Biochemist: The target is a YgiT-type zinc finger domain protein from Oscillospiraceae, possibly one domain of a longer chain. Target sequence: MGCFFCKGTLKNSFTNHVVNLQNCIIIIKNVPCEECTQCGETFYSDDVAEQLEEIVNKFKKMVRDVAIFDYANMVA
The binder is a nanobody of 123 residues. Starting sequence: QVQLVESGGGLAQAGGSLRLSCAASGRTFDIDYMAWFRQPPGKEREFVAAGNWGKDRTYYADSVKGRFTISRDNAKNTVYLQMNSLKPEDTAVYYCAAAGPILRPSTGRFDYWGQGTQVTVSS
Residues are counted straight along each chain, not by an antibody scheme. Where does the binder sit?

Structural biologist: On a surface with three parts. There is a greasy patch around target Phe4 and Phe5, a strand edge at Cys39, Gly40 and Glu41, and a helix carrying Asp46, Ala49 and Leu52. CDR2 faces the strand edge, while CDR3 spans the greasy patch and the helix. The structures here are computed, not measured, and so is every effect on binding we draw from them. The starting design is the first reference, and a candidate replaces it only if it is predicted to bind better.

Biochemist: The first candidate pairs Arg27 to Lys in CDR1 with Gly108 to Asn in CDR3. Arg27 has no steady contact with the target, and Gly108 only grazes target Phe4. Does the pair compromise binding?

Structural biologist: No, predicted binding is intact, about level with the reference, which stays as it was. Neither Lys27 nor Asn108 holds a lasting contact with the target, and the old residues offered little to lose, which probably explains the flat result.

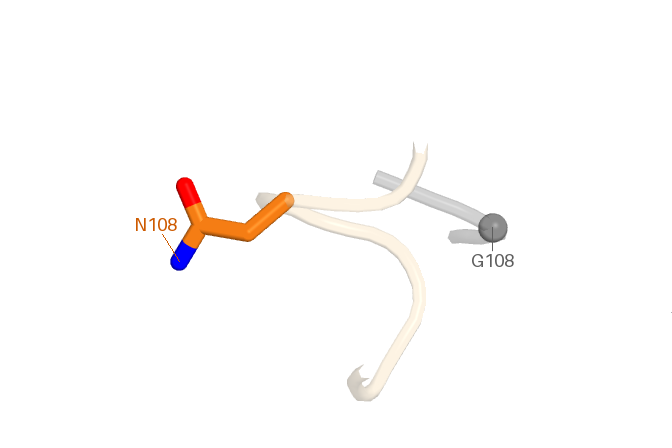
Close-up of Gly108 to Asn, with the old residue gray and the new one orange; target residues would be blue, but none is close enough to be drawn. Dashes in these pictures mark polar contacts in a single prediction; the text goes by what most predictions agree on, which may be fewer bonds.

Biochemist: Next, Arg27 to Tyr alone, at that same idle position. Does it raise, lower or preserve binding?

Structural biologist: Preserves it, by prediction, so the reference is unchanged. Tyr27's side chain hydrogen-bonds to the backbone of target Gln22, but Arg57 loses its packing on Gly40 and Ile102 its packing on His17. Gain and losses may roughly cancel.

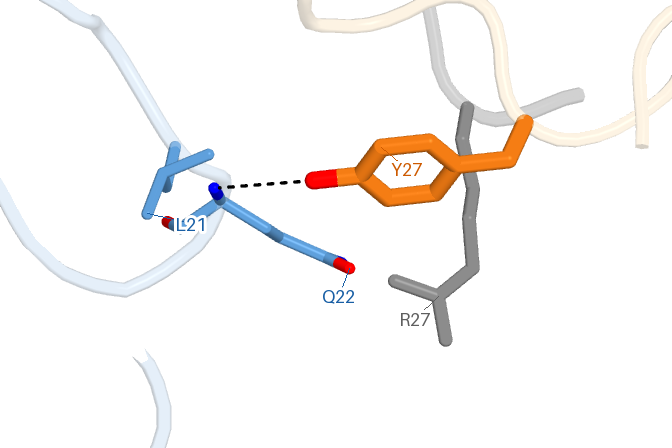
Close-up of Arg27 to Tyr, with target Leu21 and Gln22.

Biochemist: Suppose the reference acquires Ser106 to Asp in CDR3. Ser106 lightly brushes target Met1 and Phe4. Which way would binding move?

Structural biologist: Probably nowhere; the prediction stays flat and the reference stands. Asp106 rests against Met1, while Ile102 loses His17. The new negative charge finds no positive partner on the target, which may be why it brings no benefit.

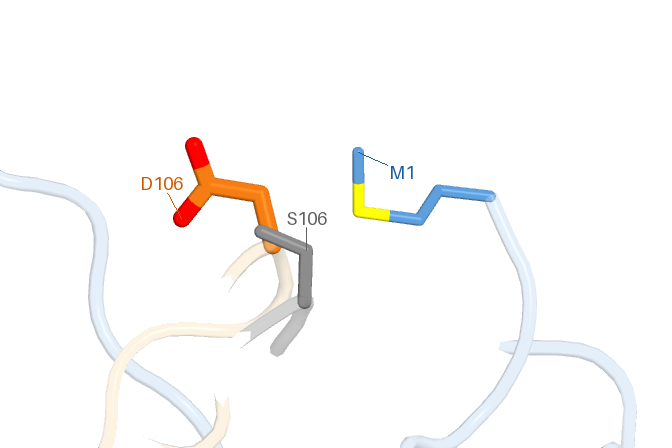
Close-up of Ser106 to Asp, with target Met1.

Biochemist: Now Tyr59 to Phe in CDR2. Tyr59 packs against target Phe5, Cys39 and Glu41, and hydrogen-bonds to Glu41. Does losing the hydroxyl compromise binding?

Structural biologist: It doesn't; predicted binding is plainly stronger. Phe59 keeps all three packing contacts and gives up the hydrogen bond, while the binder's Arg57 gains a salt bridge with Glu41. That charge pairing probably more than covers the loss. Phe59 is carried forward into the new reference.

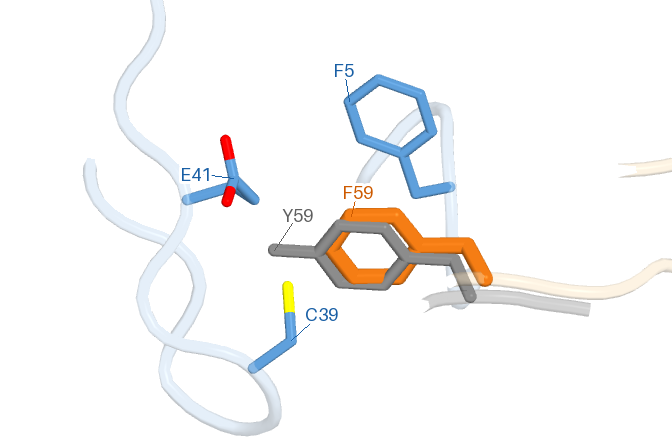
Close-up of Tyr59 to Phe, with target Phe5, Cys39 and Glu41.

Biochemist: On that reference, Tyr33 to Phe in CDR1 comes with Phe59 to Ile. Tyr33 packs on target Phe5 and Glu41 and hydrogen-bonds to Glu41; Phe59 covers Phe5, Cys39 and Glu41. Is binding raised, lowered or preserved?

Structural biologist: Lowered, plainly, in the prediction, so the reference stays. Phe33 holds only Phe5, Ile59 no longer reaches Cys39, and framework Phe47 comes off Phe4. Less aromatic surface and a missing polar contact to Glu41 would fit, though the two changes can't be separated.

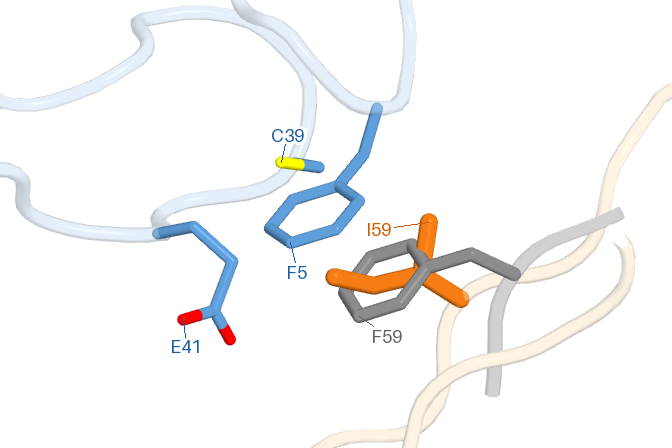
Close-up of Phe59 to Ile, with target Phe5, Cys39 and Glu41.

Biochemist: Next, Asp30 to Tyr in CDR1 with Arg57 to Tyr in CDR2. Asp30 skims target Asn20 and Leu21. Arg57's side chain hydrogen-bonds to the backbone of Cys39 and Gly40, packs on Gly40 and forms the salt bridge with Glu41. Which direction?

Structural biologist: Downward, most likely, and plainly so; the reference is kept. The model places neither tyrosine reliably, so new contacts can't explain the drop. What is certain is that a neutral tyrosine can't replace arginine's salt bridge.

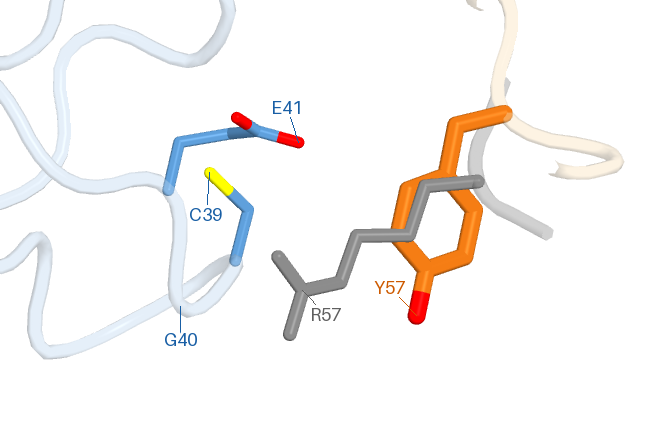
Close-up of Arg57 to Tyr, with target Cys39, Gly40 and Glu41.

Biochemist: Two CDR3 neighbors change next: Thr107 to Trp and Gly108 to His. Both old residues make only slight contact with target Phe4. Is binding compromised?

Structural biologist: No, it is strengthened, by a large predicted margin. Trp107 packs on Phe4, while His108 finds no steady contact. Elsewhere, Ile102 reaches Glu53 and Arg109 forms a salt bridge with Asp46, while Phe37 and Phe47 leave Phe4 and Arg57 leaves Gly40. A large aromatic ring suits a greasy residue like Phe4, though the pair arrived together. Both changes join the reference.

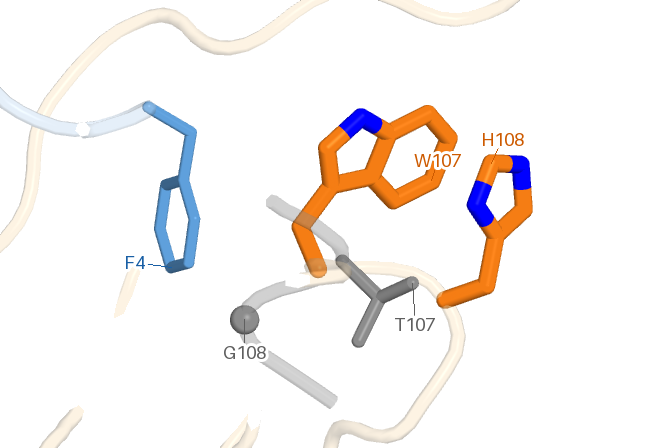
Close-up of Thr107 to Trp and Gly108 to His, with target Phe4.

Biochemist: Then Phe29 to Gln in CDR1 with Phe110 to Val in CDR3. Phe29 packs on target Asn20, Leu21 and Gln22; Phe110 packs on Phe4. Raised, lowered or preserved?

Structural biologist: Lowered, by a large predicted margin; the reference holds. Gln29 just grazes Gln22, and Val110 has no steady contact. Phe37 and Phe47 return to Phe4 and Trp107 reaches Phe5, evidently without making up for it. Lost aromatic packing is the likely cause, but the shares are unknown.

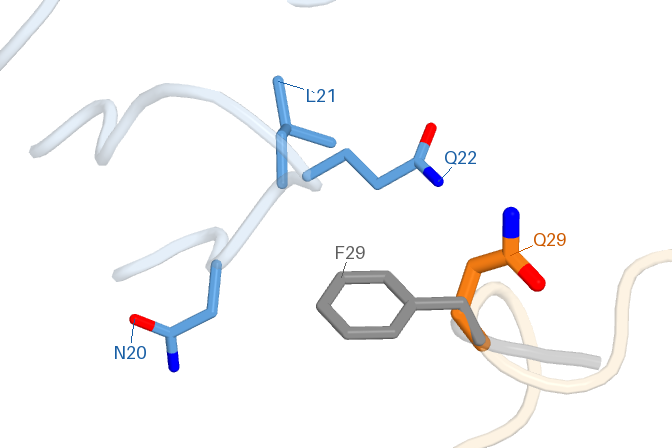
Close-up of Phe29 to Gln, with target Asn20, Leu21 and Gln22.

Biochemist: Suppose the reference takes Gly54 to Lys in CDR2 and Ser106 to Asp in CDR3. Gly54 touches nothing steadily, and Ser106 now barely meets Phe4. Which way?

Structural biologist: Upward, most likely, and plainly. Lys54's side chain hydrogen-bonds to the backbone of target Val18, while Asp106 has no steady contact. Asp106 alone was about neutral in the starting design, so Lys54 is the likelier contributor, though it wasn't tested alone. Both changes are carried forward.

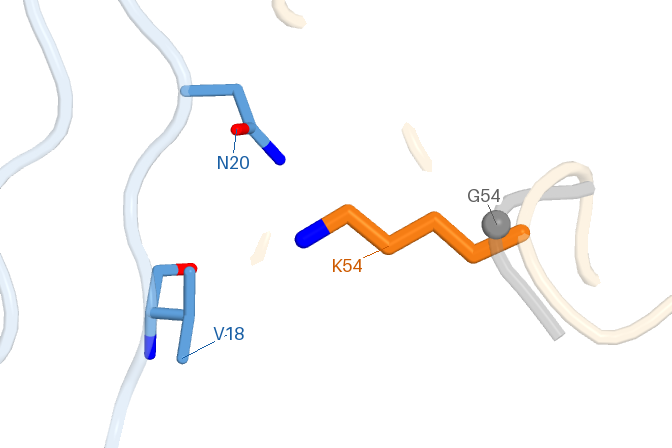
Close-up of Gly54 to Lys, with target Val18 and Asn20.

Biochemist: In this newer reference, Phe29 only skims target Gln22, and Asn52 in CDR2 hydrogen-bonds to Glu41. The candidate has Phe29 to Leu and Asn52 to Phe. Does that compromise binding?

Structural biologist: Yes, plainly, by prediction, and the reference stays. Leu29 touches nothing steadily. Phe52 packs on Phe5 and Glu41, and Lys55 gains a salt bridge with Glu41, but Tyr33 loses both its packing and its hydrogen bond there. A greasy ring is probably a poor trade for a polar side chain beside an acid.

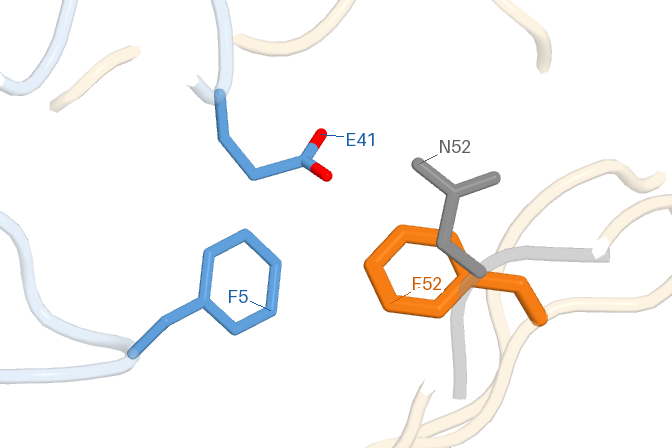
Close-up of Asn52 to Phe, with target Phe5 and Glu41.

Biochemist: Phe29 to Ile, by itself, with the same slight contact to Gln22 at stake. Raised, lowered or preserved?

Structural biologist: Preserved, in the prediction; the reference doesn't change. Ile29 has no steady contact, and so little was there to lose that a flat result makes sense.

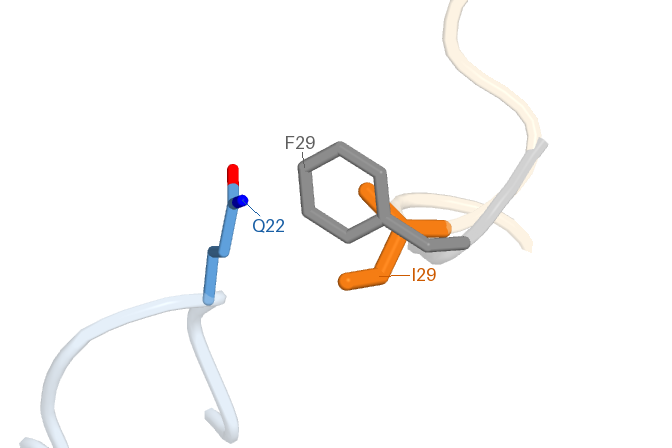
Close-up of Phe29 to Ile, with target Gln22.

Biochemist: Phe29 to Tyr now, joined by Arg109 to Ala in CDR3. Arg109 holds a salt bridge with target Asp46. Which direction?

Structural biologist: Downward, most likely, and far; the reference is retained. Tyr29 actually packs on Leu21 and Gln22, but Ala109 reaches nothing, and Phe110 shifts from Phe4 to Phe5 as Phe37 moves onto Phe4. Losing the positive charge opposite Asp46 is the likelier reason, though neither change is isolated.

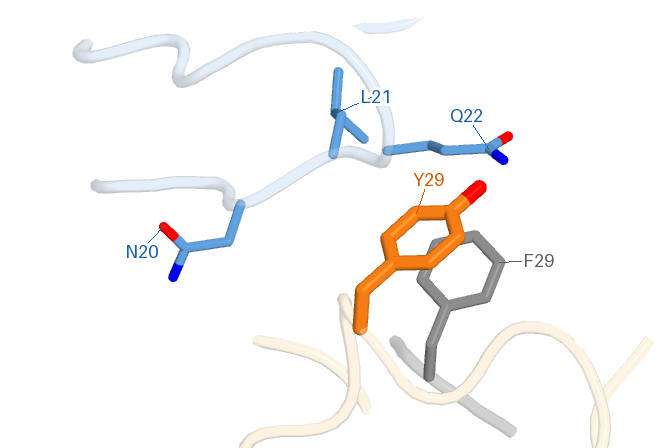
Close-up of Phe29 to Tyr, with target Asn20, Leu21 and Gln22.

Biochemist: Next, Arg57 to Leu with Phe110 to Tyr. Arg57's side chain hydrogen-bonds to the backbone of Cys39 and pairs with Glu41; Phe110 packs on Phe4. Is binding compromised?

Structural biologist: Yes, severely, by prediction, so the reference stays. Leu57 merely grazes Glu41, Tyr110 has no steady contact, and Asn52 loses its hydrogen bond to Glu41. Lys55 picks up a salt bridge with Glu41 and Phe37 packs on Phe4, but an uncharged leucine can't do arginine's job.

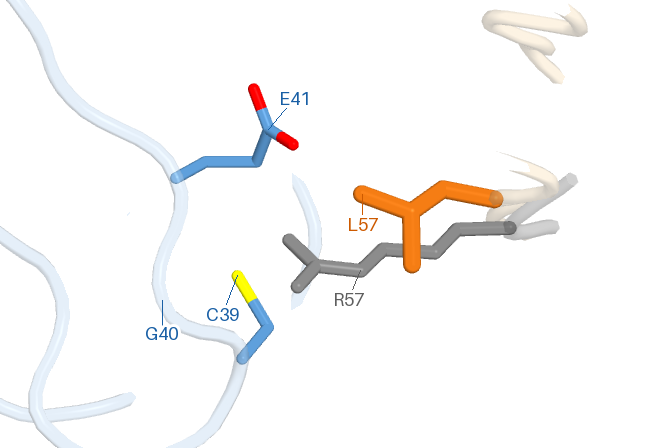
Close-up of Arg57 to Leu, with target Cys39, Gly40 and Glu41.

Biochemist: Tyr33 to Arg with Ile102 to Phe in CDR3. Tyr33 packs on Phe5 and Glu41 and hydrogen-bonds to Glu41; Ile102 packs on Tyr44, Ala49, Leu52 and Glu53. Raised, lowered or preserved?

Structural biologist: Lowered, by a large predicted margin, and the reference remains. Yet contacts increase: Arg33 forms a salt bridge with Glu41, and Phe102 adds His17, Val19 and Val56. Arg27 bonds to Gln22, Asp62 pairs with Lys7, and Pro101's backbone hydrogen-bonds to His17. Arg57 does lose its salt bridge with Glu41, but the contacts don't account for so large a fall.

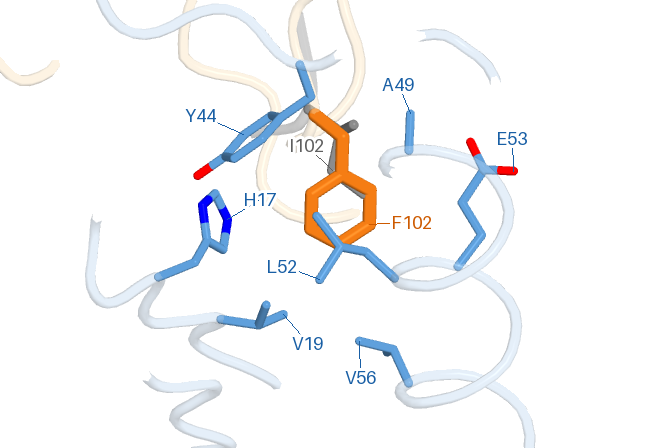
Close-up of Ile102 to Phe, with target His17, Val19, Tyr44, Ala49, Leu52, Glu53 and Val56.

Biochemist: Suppose the reference acquires Phe59 to Gln and Arg104 to Glu. Phe59 packs on Phe5, Cys39 and Glu41; Arg104, in CDR3, pairs with Asp46 and Glu53 and packs on Ala49. Which way?

Structural biologist: Downward, most likely, and far; the reference is kept. Gln59 keeps only Phe5. Glu104 sits close to Asp46 with the same charge, so repulsion probably contributes. Asn52 loses its bond to Glu41 and Arg109 its bridge to Asp46, while Lys55 pairs with Glu41.

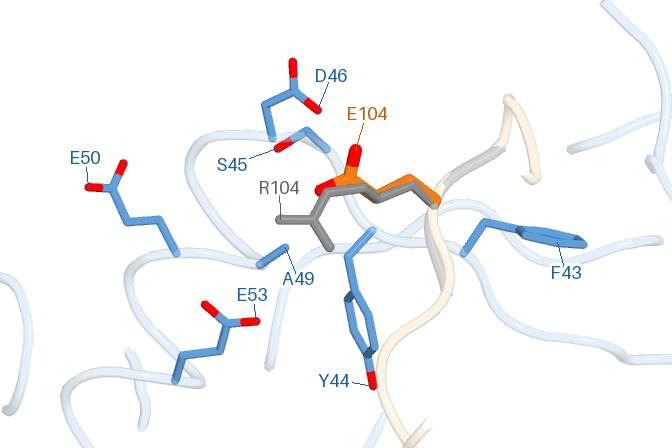
Close-up of Arg104 to Glu, with target Phe43, Tyr44, Ser45, Asp46, Ala49, Glu50 and Glu53.

Biochemist: Trp107 to Gly, alone. Trp107 packs on target Phe4. Does removing it compromise binding?

Structural biologist: Yes, by a large predicted margin, so the reference stands. Gly107 hardly meets Phe4, Phe110 also leaves it, and Arg109 loses Asp46. Phe37 returns to Phe4, Arg57 to Gly40 and Ile102 to His17, without rescue. With a single change, the fall belongs to the missing tryptophan, probably through its lost aromatic surface.

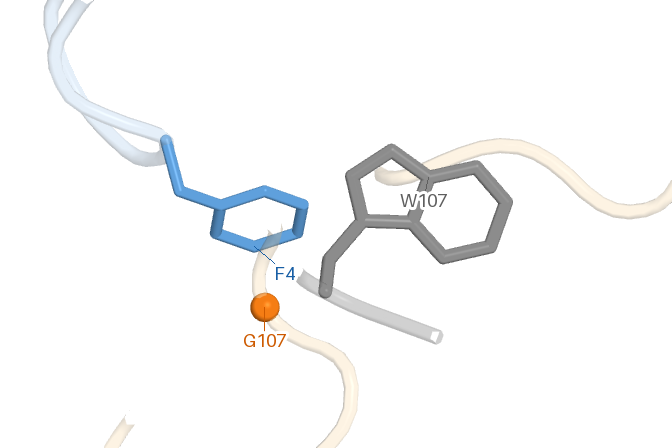
Close-up of Trp107 to Gly, with target Phe4.

Biochemist: Next, Tyr33 to Phe with Arg104 to Asn. Tyr33 hydrogen-bonds to Glu41 and packs there and on Phe5; Arg104 has its salt bridges to Asp46 and Glu53 and its packing on Ala49. Raised, lowered or preserved?

Structural biologist: Lowered, again by a large predicted margin, so the reference is unchanged. Phe33 keeps its packing but not the hydrogen bond. Asn104 hydrogen-bonds to Asp46 and to the backbone of Tyr44, yet has no charge to offer two acids, a likely part of the loss. Arg57 regains Gly40, and Phe110 leaves Phe4.

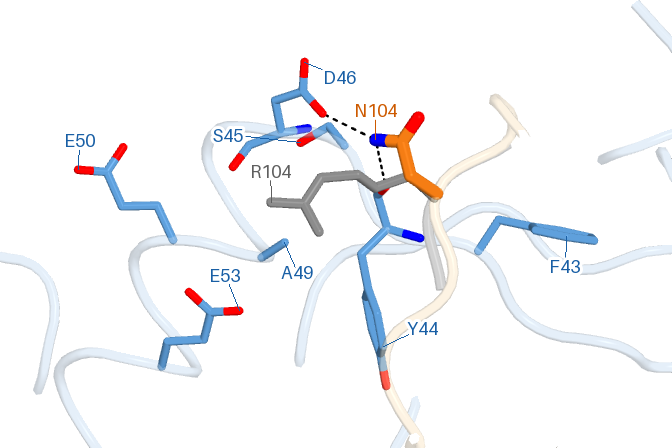
Close-up of Arg104 to Asn, with target Phe43, Tyr44, Ser45, Asp46, Ala49, Glu50 and Glu53.

Biochemist: So which design finishes as the overall best?

Structural biologist: The reference set when Lys54 and Asp106 came in. It also carries Phe59, Trp107 and His108, and is predicted to bind far better than the starting design. Its sequence: QVQLVESGGGLAQAGGSLRLSCAASGRTFDIDYMAWFRQPPGKEREFVAAGNWKKDRTFYADSVKGRFTISRDNAKNTVYLQMNSLKPEDTAVYYCAAAGPILRPDWHRFDYWGQGTQVTVSS

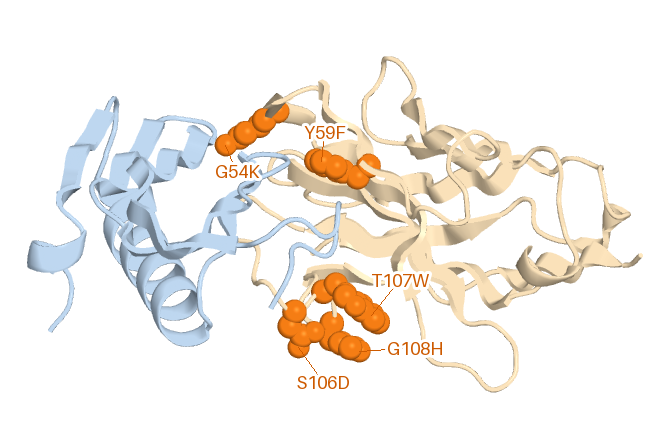
The whole final complex, target pale blue and binder pale orange, with side chains that differ from the start as orange spheres.

Biochemist: What, then, does this target want from a binder?

Structural biologist: The predictions favor three things. First, aromatic surface over Phe4 and Phe5: Trp107 has the clearest support, since removing it alone costs a great deal. Phe59 beat tyrosine on its own, and isoleucine and glutamine there appeared only in weaker pairs. Phe110 looks worth keeping, since valine and even tyrosine lost Phe4, though always alongside another change.

Second, positive charge facing the acids: Arg57 toward Glu41, Arg104 toward Asp46 and Glu53, and Arg109 toward Asp46. Every replacement tried at these positions came in a losing pair, so the case is consistent but not isolated. An acid at 104, facing acids on the target, looks best avoided.

Third, polar side chains where they already fit: Tyr33 and Asn52 toward Glu41, and probably Lys54 toward the backbone of Val18. Keep Ile102 as well, since a bulkier phenylalanine touched more yet came in a far weaker pair.

Positions 27 and 29 look more forgiving: tyrosine at 27 and isoleucine at 29 were each about neutral alone. And a longer contact list is no guarantee of stronger predicted binding.